The starting design is an 88-residue helical minibinder that sits against two helices and a neighbouring loop and strand of an HTH arsR-type domain-containing protein from Psittacicella.

Target sequence: MDIAKFSEIASALANENRVKIMSFIAEHGEQCAQGLLEHFHFSQPTMSQHIRVLRQSQLLIMRKEGRWQFFAINTALLNEFNAFIKTRMIDPISLEDLNPAFVNRLKFDYQKKSK

Starting design: QLEPILEEAFELAQFVKPEDQKELLKKLEEAEEAAKNEPELLKARIEEAIEVMREIIRKIEAEGGKYKDLAENLKKVIEKLEAYIRSQ

The two are predicted to dock like this:
């Protein structure tokens, strides 16, 4: 995942209602557009736009049964997004961290924890 | 152009209640097929799709509630389809 893709996903999630839609699908499983509309209080055009944004970012994946559309969470993408935060913001790894002195420090810390 | 109007109609059909969705999708598919392969039937197929949409609109308006915007958007699609027929 590159920075541009990360930013796109973050932008898609920067809306309270879109986060609620994602949470609902994650909790209840795959949903059609009509099922989502029944659960939420906003209009059909607003729901259509939210689904479009979530699909364009690939946060939702679409499956068809004939002409019926069903939406599910893109779990693989969310795992990549989480890993990006972990490796770039929480526990960054750099070429300096591959220095032998740094590697020896990691070995020391691991030995302390295992004891 | 007809293709963008039919695509808008297919998108709106995704929000229609299941009991009405099957018939609307069928009529839209028949119009789409006529546009490609049976131009002499196209007007009739579009008019059939409009009739189904009008019946759905009547049901929504009789019940009221949160589907009002769907009914209004279906009306706009009907207007576009009627304008297309007149231009042919």
């Amino acid at each position: 995942m590159d920075i541009a893709k990360f930013s796109e996903i973050a932008s898609a999630l920067a809306n309270e209602n879109r986060v609620k839609i994602m949470s609902f699908i994650a909790e209840h499983g795959e949903q059609c557009a009509q099922g989502l509309l029944e659960h939420f209080h906003f209009s059909q055009p607003t729901m259509s736009q939210h689904i479009r944004v979530l699909r364009q970012s690939q946060l939702l994946i679409m499956r068809k049964e004939g002409r019926w559309q069903f939406f599910a969470i893109n779990t693989a993408l969310l795992n990549e997004f989480n890993a990006f935060i972990k490796t770039r913001m929480i526990d960054p790894i750099s070429l300096e961290d591959l220095n032998p002195a740094f590697v020896n420090r990691l070995k020391f810390d691991y030995q302390k924890k295992s004891k | 152009q007809l293709e963008p109007i039919l695509e808008e109609a297919f998108e709106l059909a995704q929000f229609v209640k299941p009991e009405d969705q099957k018939e609307l999708l069928k009529k839209l598919e028949e119009a789409e097929e006529a546009a490609k392969n049976e131009p002499e039937l196209l007007k009739a197929r579009i008019e059939e799709a409009i009739e189904v949409m009008r019946e759905i609109i009547r049901k929504i308006e009789a019940e009221g509630g949160k589907y009002k915007d769907l009914a209004e958007n279906l009306k706009k699609v009907i207007e576009k389809l009627e304008a297309y027929i007149r231009s042919q």

Binder F15 lies among target A33, L37, Q44, M47, S48 and I51, beside backbone hydrogen bonds made by binder Q14. The binder's second helix meets target R67 and W68, while its fourth helix and the preceding loop run from target L37 to P45. All structures and effects described here come from a prediction model, with no binding measured.

The first mutant changes L to F at position 25, against target R67 and W68, and D to L at position 69, against target S43 and P45. Its predicted interaction gains strength over the starting design, making it the current lead. Both residues keep their partners, binder K66 gains a hydrogen bond to the target's F40 backbone, and binder E11 loses one to target S48. Leucine may suit the nonpolar proline ring, and phenylalanine the flat arginine and tryptophan groups.

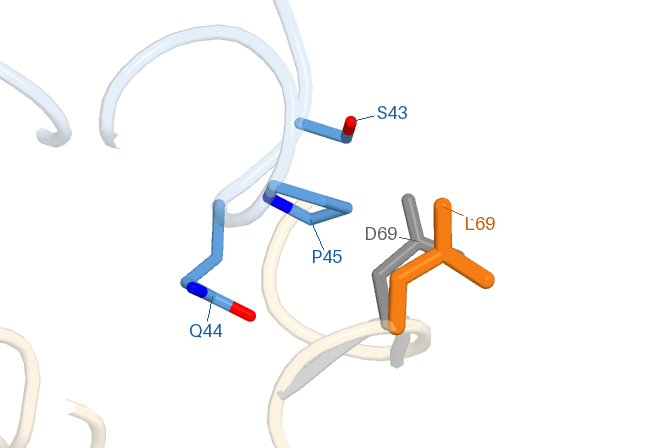
D to L at position 69, with the old side chain gray, the new one orange, and target S43, Q44 and P45 blue. Here and below, any dashes link polar atoms that lie close in one sampled model; a bond that most other predictions lack is treated as absent in the text.

The next mutant changes E to D at position 11, E to I at 29 and L to F at 69. The old residues respectively graze target Q69, touch R67, and cover S43 and P45. Introduced into the current lead, the substitutions produce a loss in predicted binding. Binder D11 has no lasting contact and the other two keep their partners, so the contacts offer little explanation.

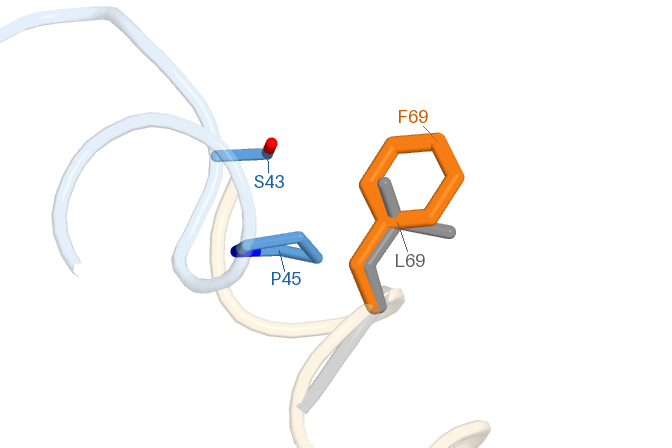
L to F at position 69, beside target S43 and P45.

Q to A at position 21 replaces a residue hydrogen-bonded to target W68, and E to D at 29 shortens one resting on target R67. S to N at 87 lies outside the interface. Computed affinity turns out higher, and this mutant becomes the current lead. Binder A21 still touches W68, although that hydrogen bond goes, as does one from binder Y67 to target Q34. Binder D29 forms a salt bridge with R67, suggesting that the shorter acid places its charge better.

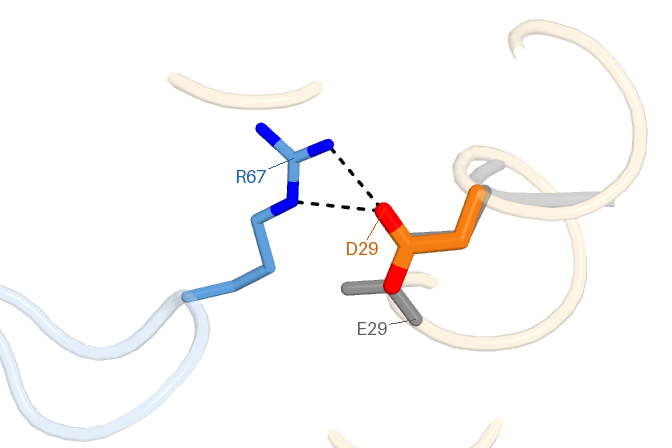
E to D at position 29, beside target R67.

Another mutant changes F to D at position 10, K to F at 66 and Y to E at 67. Binder F10 and Y67 rest on target R67 and L37 respectively, and K66 hydrogen-bonds to the target backbone at L37, E38 and F40. The combination weakens the modelled interaction. Binder D10 gains a salt bridge to R67, but F66 only leans on L37 and E38, and E67 scarcely reaches L37. Losing the lysine's hydrogen bonds is a plausible cost.

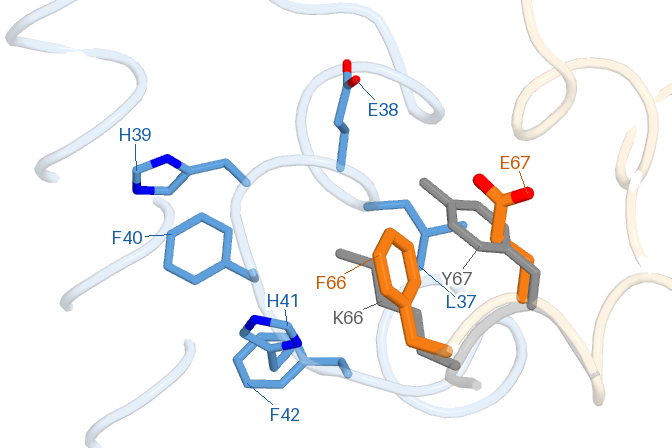
K to F at position 66 and Y to E at 67, with target L37 through F42.

F to W at position 15 enlarges the ring in the target pocket around L37 and M47, while F to M at 25 replaces the ring against target R67 and W68. The predicted interaction loses much of its strength against the current lead. Binder W15 keeps the same neighbours, but M25 and D29 no longer rest on R67, L69 leaves target S43, and N73 loses its hydrogen bond to target Q44. The larger ring may displace the surrounding interface.

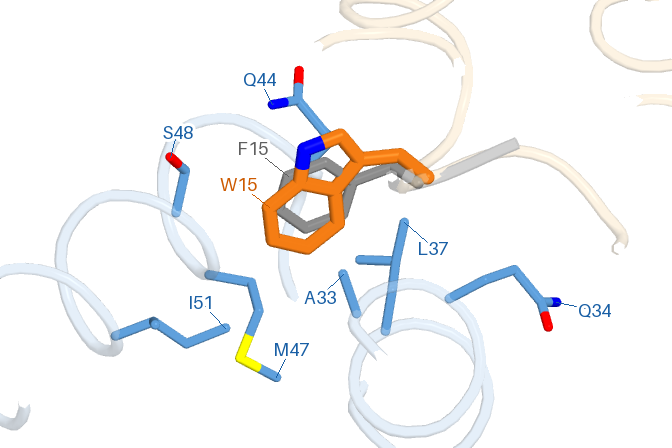
F to W at position 15, among target A33, L37, Q44, M47, S48 and I51.

The pocket residue next changes from F to Y at position 15, with F to E at 10, against target R67, and V to Q at 16, which brushes target Q34. Together they produce a loss in modelled binding. Binder E10 forms salt bridges with target K64 and R67, and E11 with target R52. Binder Y15 hydrogen-bonds to target S48 but loses I51, so its hydroxyl may fit poorly in this largely nonpolar pocket.

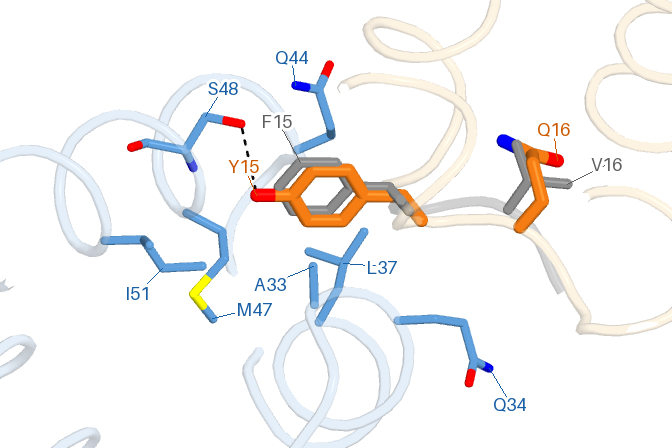
F to Y at position 15 and V to Q at 16, with target residues including Q34, S48 and I51.

F to Y at position 10, against target R67, is paired with Q to V at 14, where glutamine hydrogen-bonds to the target backbone at R67 and Q69. Predicted affinity turns out lower. Binder Y10 gains a hydrogen bond to R67, while D29 stops resting on it. Binder V14 touches target A33 and Q69 and keeps the main-chain bond to Q34, but lacks the amide for the side-chain bonds, which probably matters.

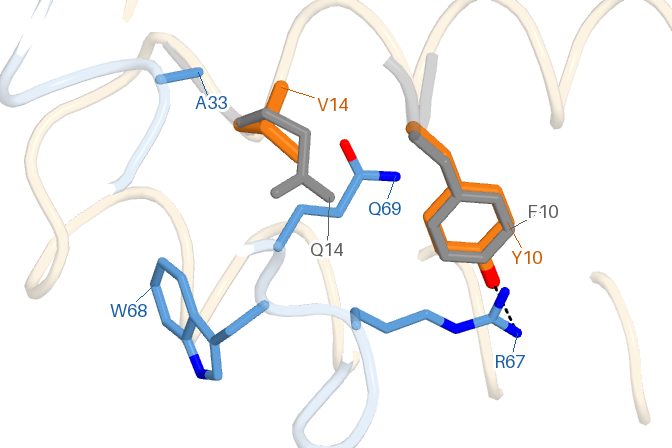
Q to V at position 14 and F to Y at 10, with target A33, R67, W68 and Q69.

E to L at position 11, which has no stable contact, accompanies L to F at 69 and L to V at 70, where the leucines cover target S43 to P45. This set greatly weakens the predicted interaction. All three positions keep their contact patterns, while binder F15 loses target I51 and binder Y67 regains its bond to target Q34. The contacts do not explain so large a loss.

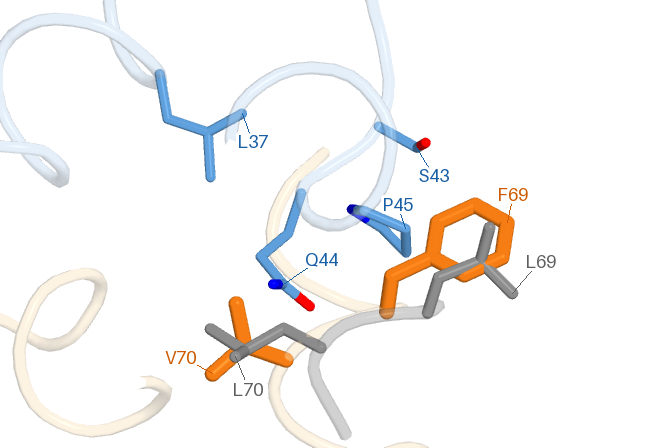
L to F at position 69 and L to V at 70, with target L37, S43, Q44 and P45.

F to L at position 10 and D to A at 29 alter partners of target R67, alongside F to W at 15 in the pocket. The modelled interaction is far weaker than the current lead's. Binder L10 still touches R67, but A29 cannot form the salt bridge, and binder L69, L70 and N73 lose contacts with target S43 or Q44. Both W15 mutants loosen the fourth helix's contacts, which suggests tryptophan is too bulky.

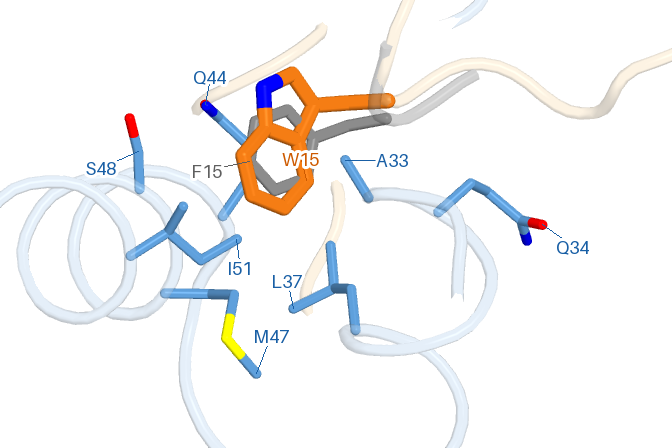
F to W at position 15, with target residues including L37, Q44 and M47.

D to A at position 29, the salt-bridge partner of target R67, now comes with L to Y at 69, over target S43 and P45. The pair produces a large loss in computed binding. Binder Y69 keeps those neighbours, A29 loses steady contact, and F15 leaves target I51. The missing charge and a bulky ring at 69 could both contribute.

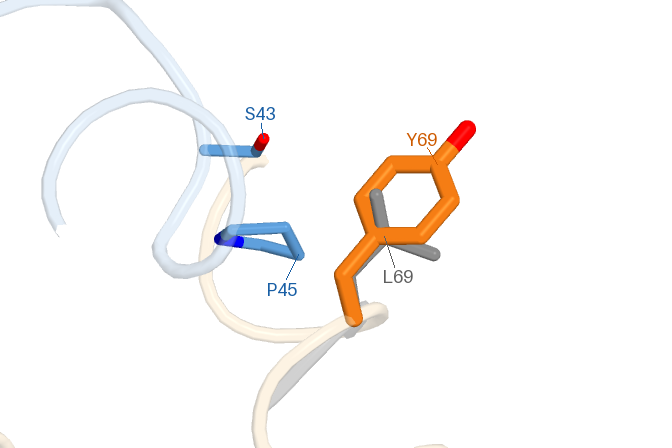
L to Y at position 69, beside target S43 and P45.

F to H at position 15 and Y to H at 67 replace rings that both touch target L37. Expected affinity turns out much lower. Binder H15 hydrogen-bonds to target S48 but loses M47 and I51. Binder H67 bonds to target E38, while K66 loses its bonds to the target's L37 and F40 backbone. The smaller, more polar histidine probably fills the pocket less well.

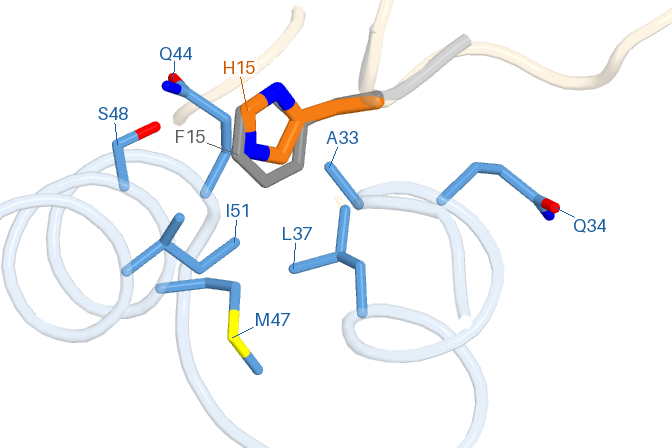
F to H at position 15, with target residues including L37, M47, S48 and I51.

Q to Y at position 14 replaces the amide bonded to the target's R67 and Q69 backbone, and V to T at 16 alters a glancing contact with target Q34. The pair sharply weakens the predicted interaction. Binder T16 stays peripheral, and Y14 keeps the bonds to Q34 and R67 but now bonds to the Q69 side chain instead of its backbone. The ring may be too large for this site.

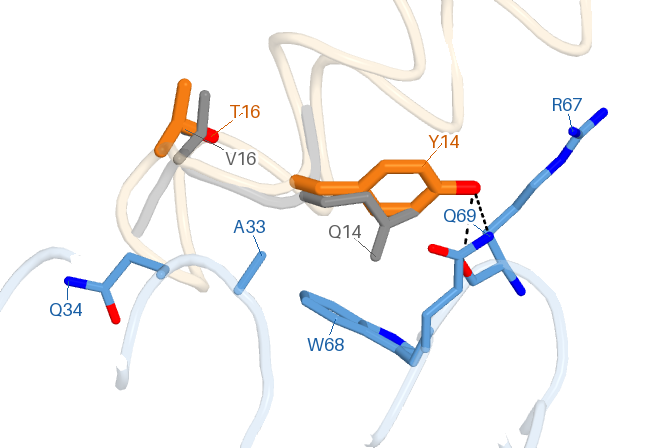
Q to Y at position 14 and V to T at 16, with target A33, Q34, R67, W68 and Q69.

D to R at position 29 reverses the charge facing target R67, and K to R at 66 replaces the amine bonded to the target's L37, E38 and F40 backbone. The computed interaction loses a great deal of strength. Binder R29 has no stable contact, plausibly through charge repulsion. Binder R66 gains a salt bridge to E38 and touches target H41, but bonds to the backbone only at E38.

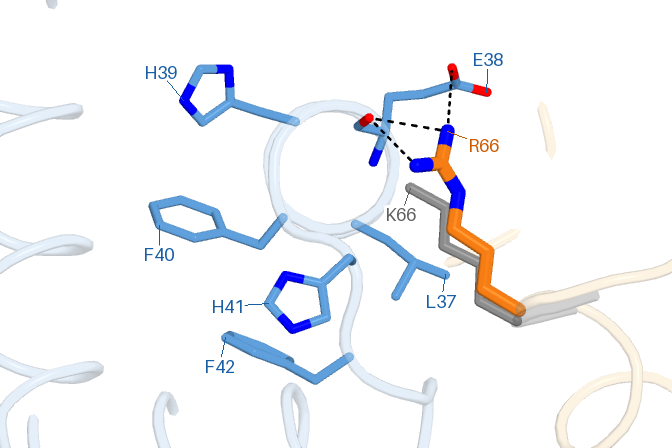
K to R at position 66, with target L37 through F42.

The backbone-binding lysine next changes from K to L at position 66, with F to H at 25, against target R67 and W68, and E to R at 32, a salt-bridge partner of R67. These produce a large loss in predicted binding. The binder cannot be placed reliably, so its new contacts are unknown. Repulsion from R67 and removal of the lysine's amine are possible causes.

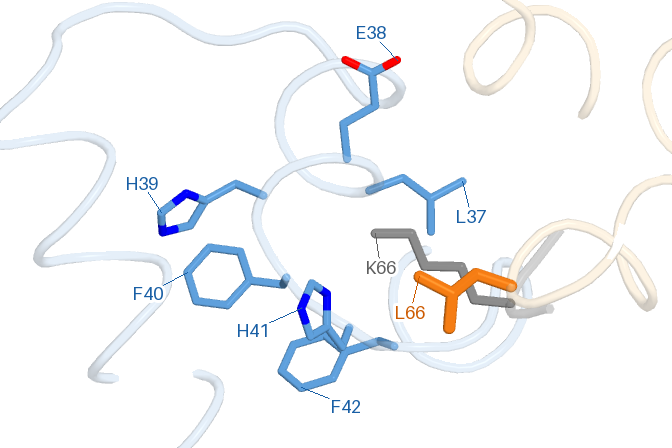
K to L at position 66, with target L37 through F42.

Q to N at position 14 shortens the amide bonded to the target backbone. D to E at 29 and L to D at 69 restore starting residues, the former at target R67 and the latter at S43 and P45. Modelled affinity turns out lower. Binder N14 keeps the hydrogen bonds and D69 its neighbours, but E29 only grazes R67 and F15 loses target I51. The reversions seem the likelier cause, despite a new salt bridge from binder E7 to R67.

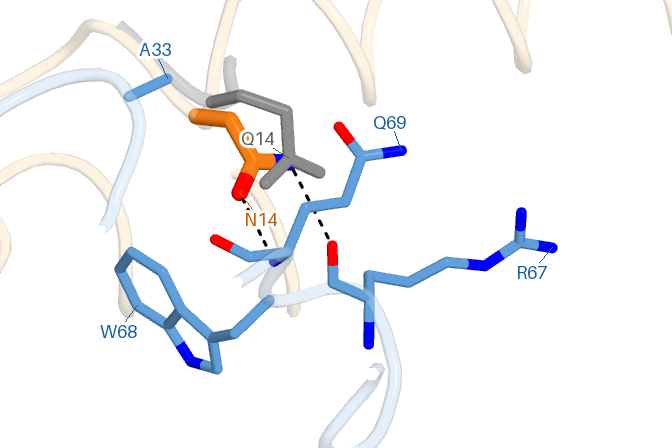
Q to N at position 14, with target A33, R67, W68 and Q69.

F to R at position 10, L to F at 12 and L to V at 69 replace residues that respectively rest on target R67, brush Q44, and cover S43 and P45. The set greatly weakens the computed interaction. Binder F12 settles against Q44, but V69 loses S43, D29 no longer rests on R67, and R10 brings a positive charge close to that arginine. Repulsion probably contributes.

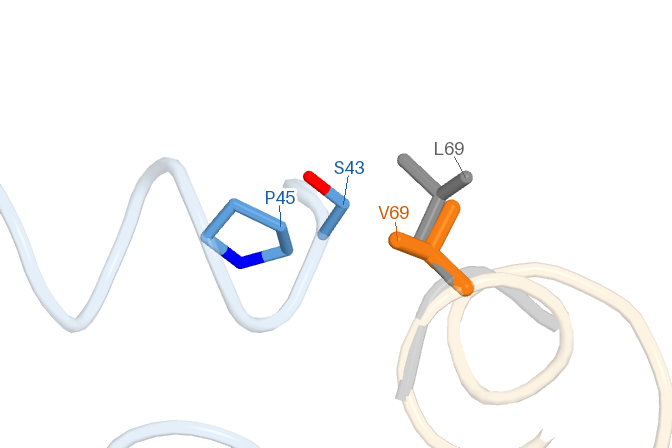
L to V at position 69, beside target S43 and P45.

Q to N at position 14, the backbone-binding amide, is combined with V to L at 16 and K to N at 22, where the old residues skim target Q34 and W68 respectively. The predicted interaction gains strength over the current lead, and all three are kept. Binder N14 retains the hydrogen bonds and now rests on W68, L16 stays peripheral, and N22 hydrogen-bonds to W68. Closer engagement of the tryptophan may explain the gain, even though binder F15 loses target I51.

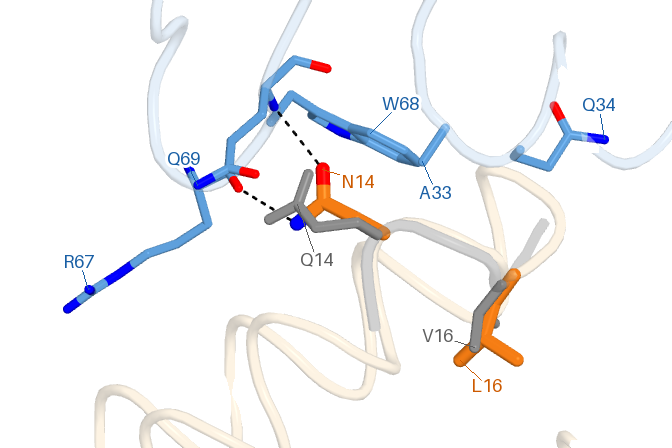
Q to N at position 14 and V to L at 16, with target A33, Q34, R67, W68 and Q69.

This last mutant is the best design overall, with a confidently modelled interface and far better predicted binding than the start. It carries N14, L16, A21, N22, F25, D29, L69 and N87.

Final design: QLEPILEEAFELANFLKPEDANELFKKLDEAEEAAKNEPELLKARIEEAIEVMREIIRKIEAEGGKYKLLAENLKKVIEKLEAYIRNQ

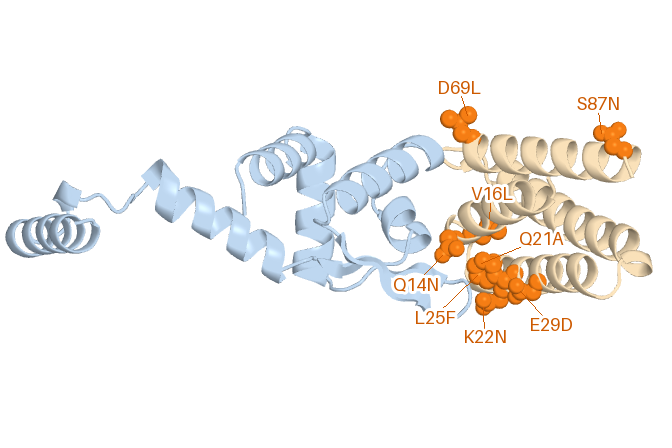
The final complex, with the target pale blue, the binder pale orange, and side chains that differ from the start as orange spheres.

Because every mutant combines substitutions, preferences at single positions remain inferences. The predictions favor phenylalanine at binder position 15, in the pocket lined by target A33, L37, Q44, M47 and S48. They also favor side chains that hydrogen-bond to the target backbone: an amide at 14 and lysine at 66.

Around target R67, the favored binder has phenylalanines at 10 and 25 and the acids D29 and E32, while its A21 and N22 meet target W68. Along the fourth helix, the predictions favor tyrosine at 67 against target L37, leucines at 69 and 70 over target S43 to P45, and a retained asparagine at 73 bonded to target Q44.

The predictions argue against tryptophan, tyrosine or histidine at 15, valine or tyrosine at 14, replacement of the lysine at 66, and aromatic residues, valine or aspartate at 69. They also disfavor positive charge at binder positions 10, 29 and 32, which all face target R67.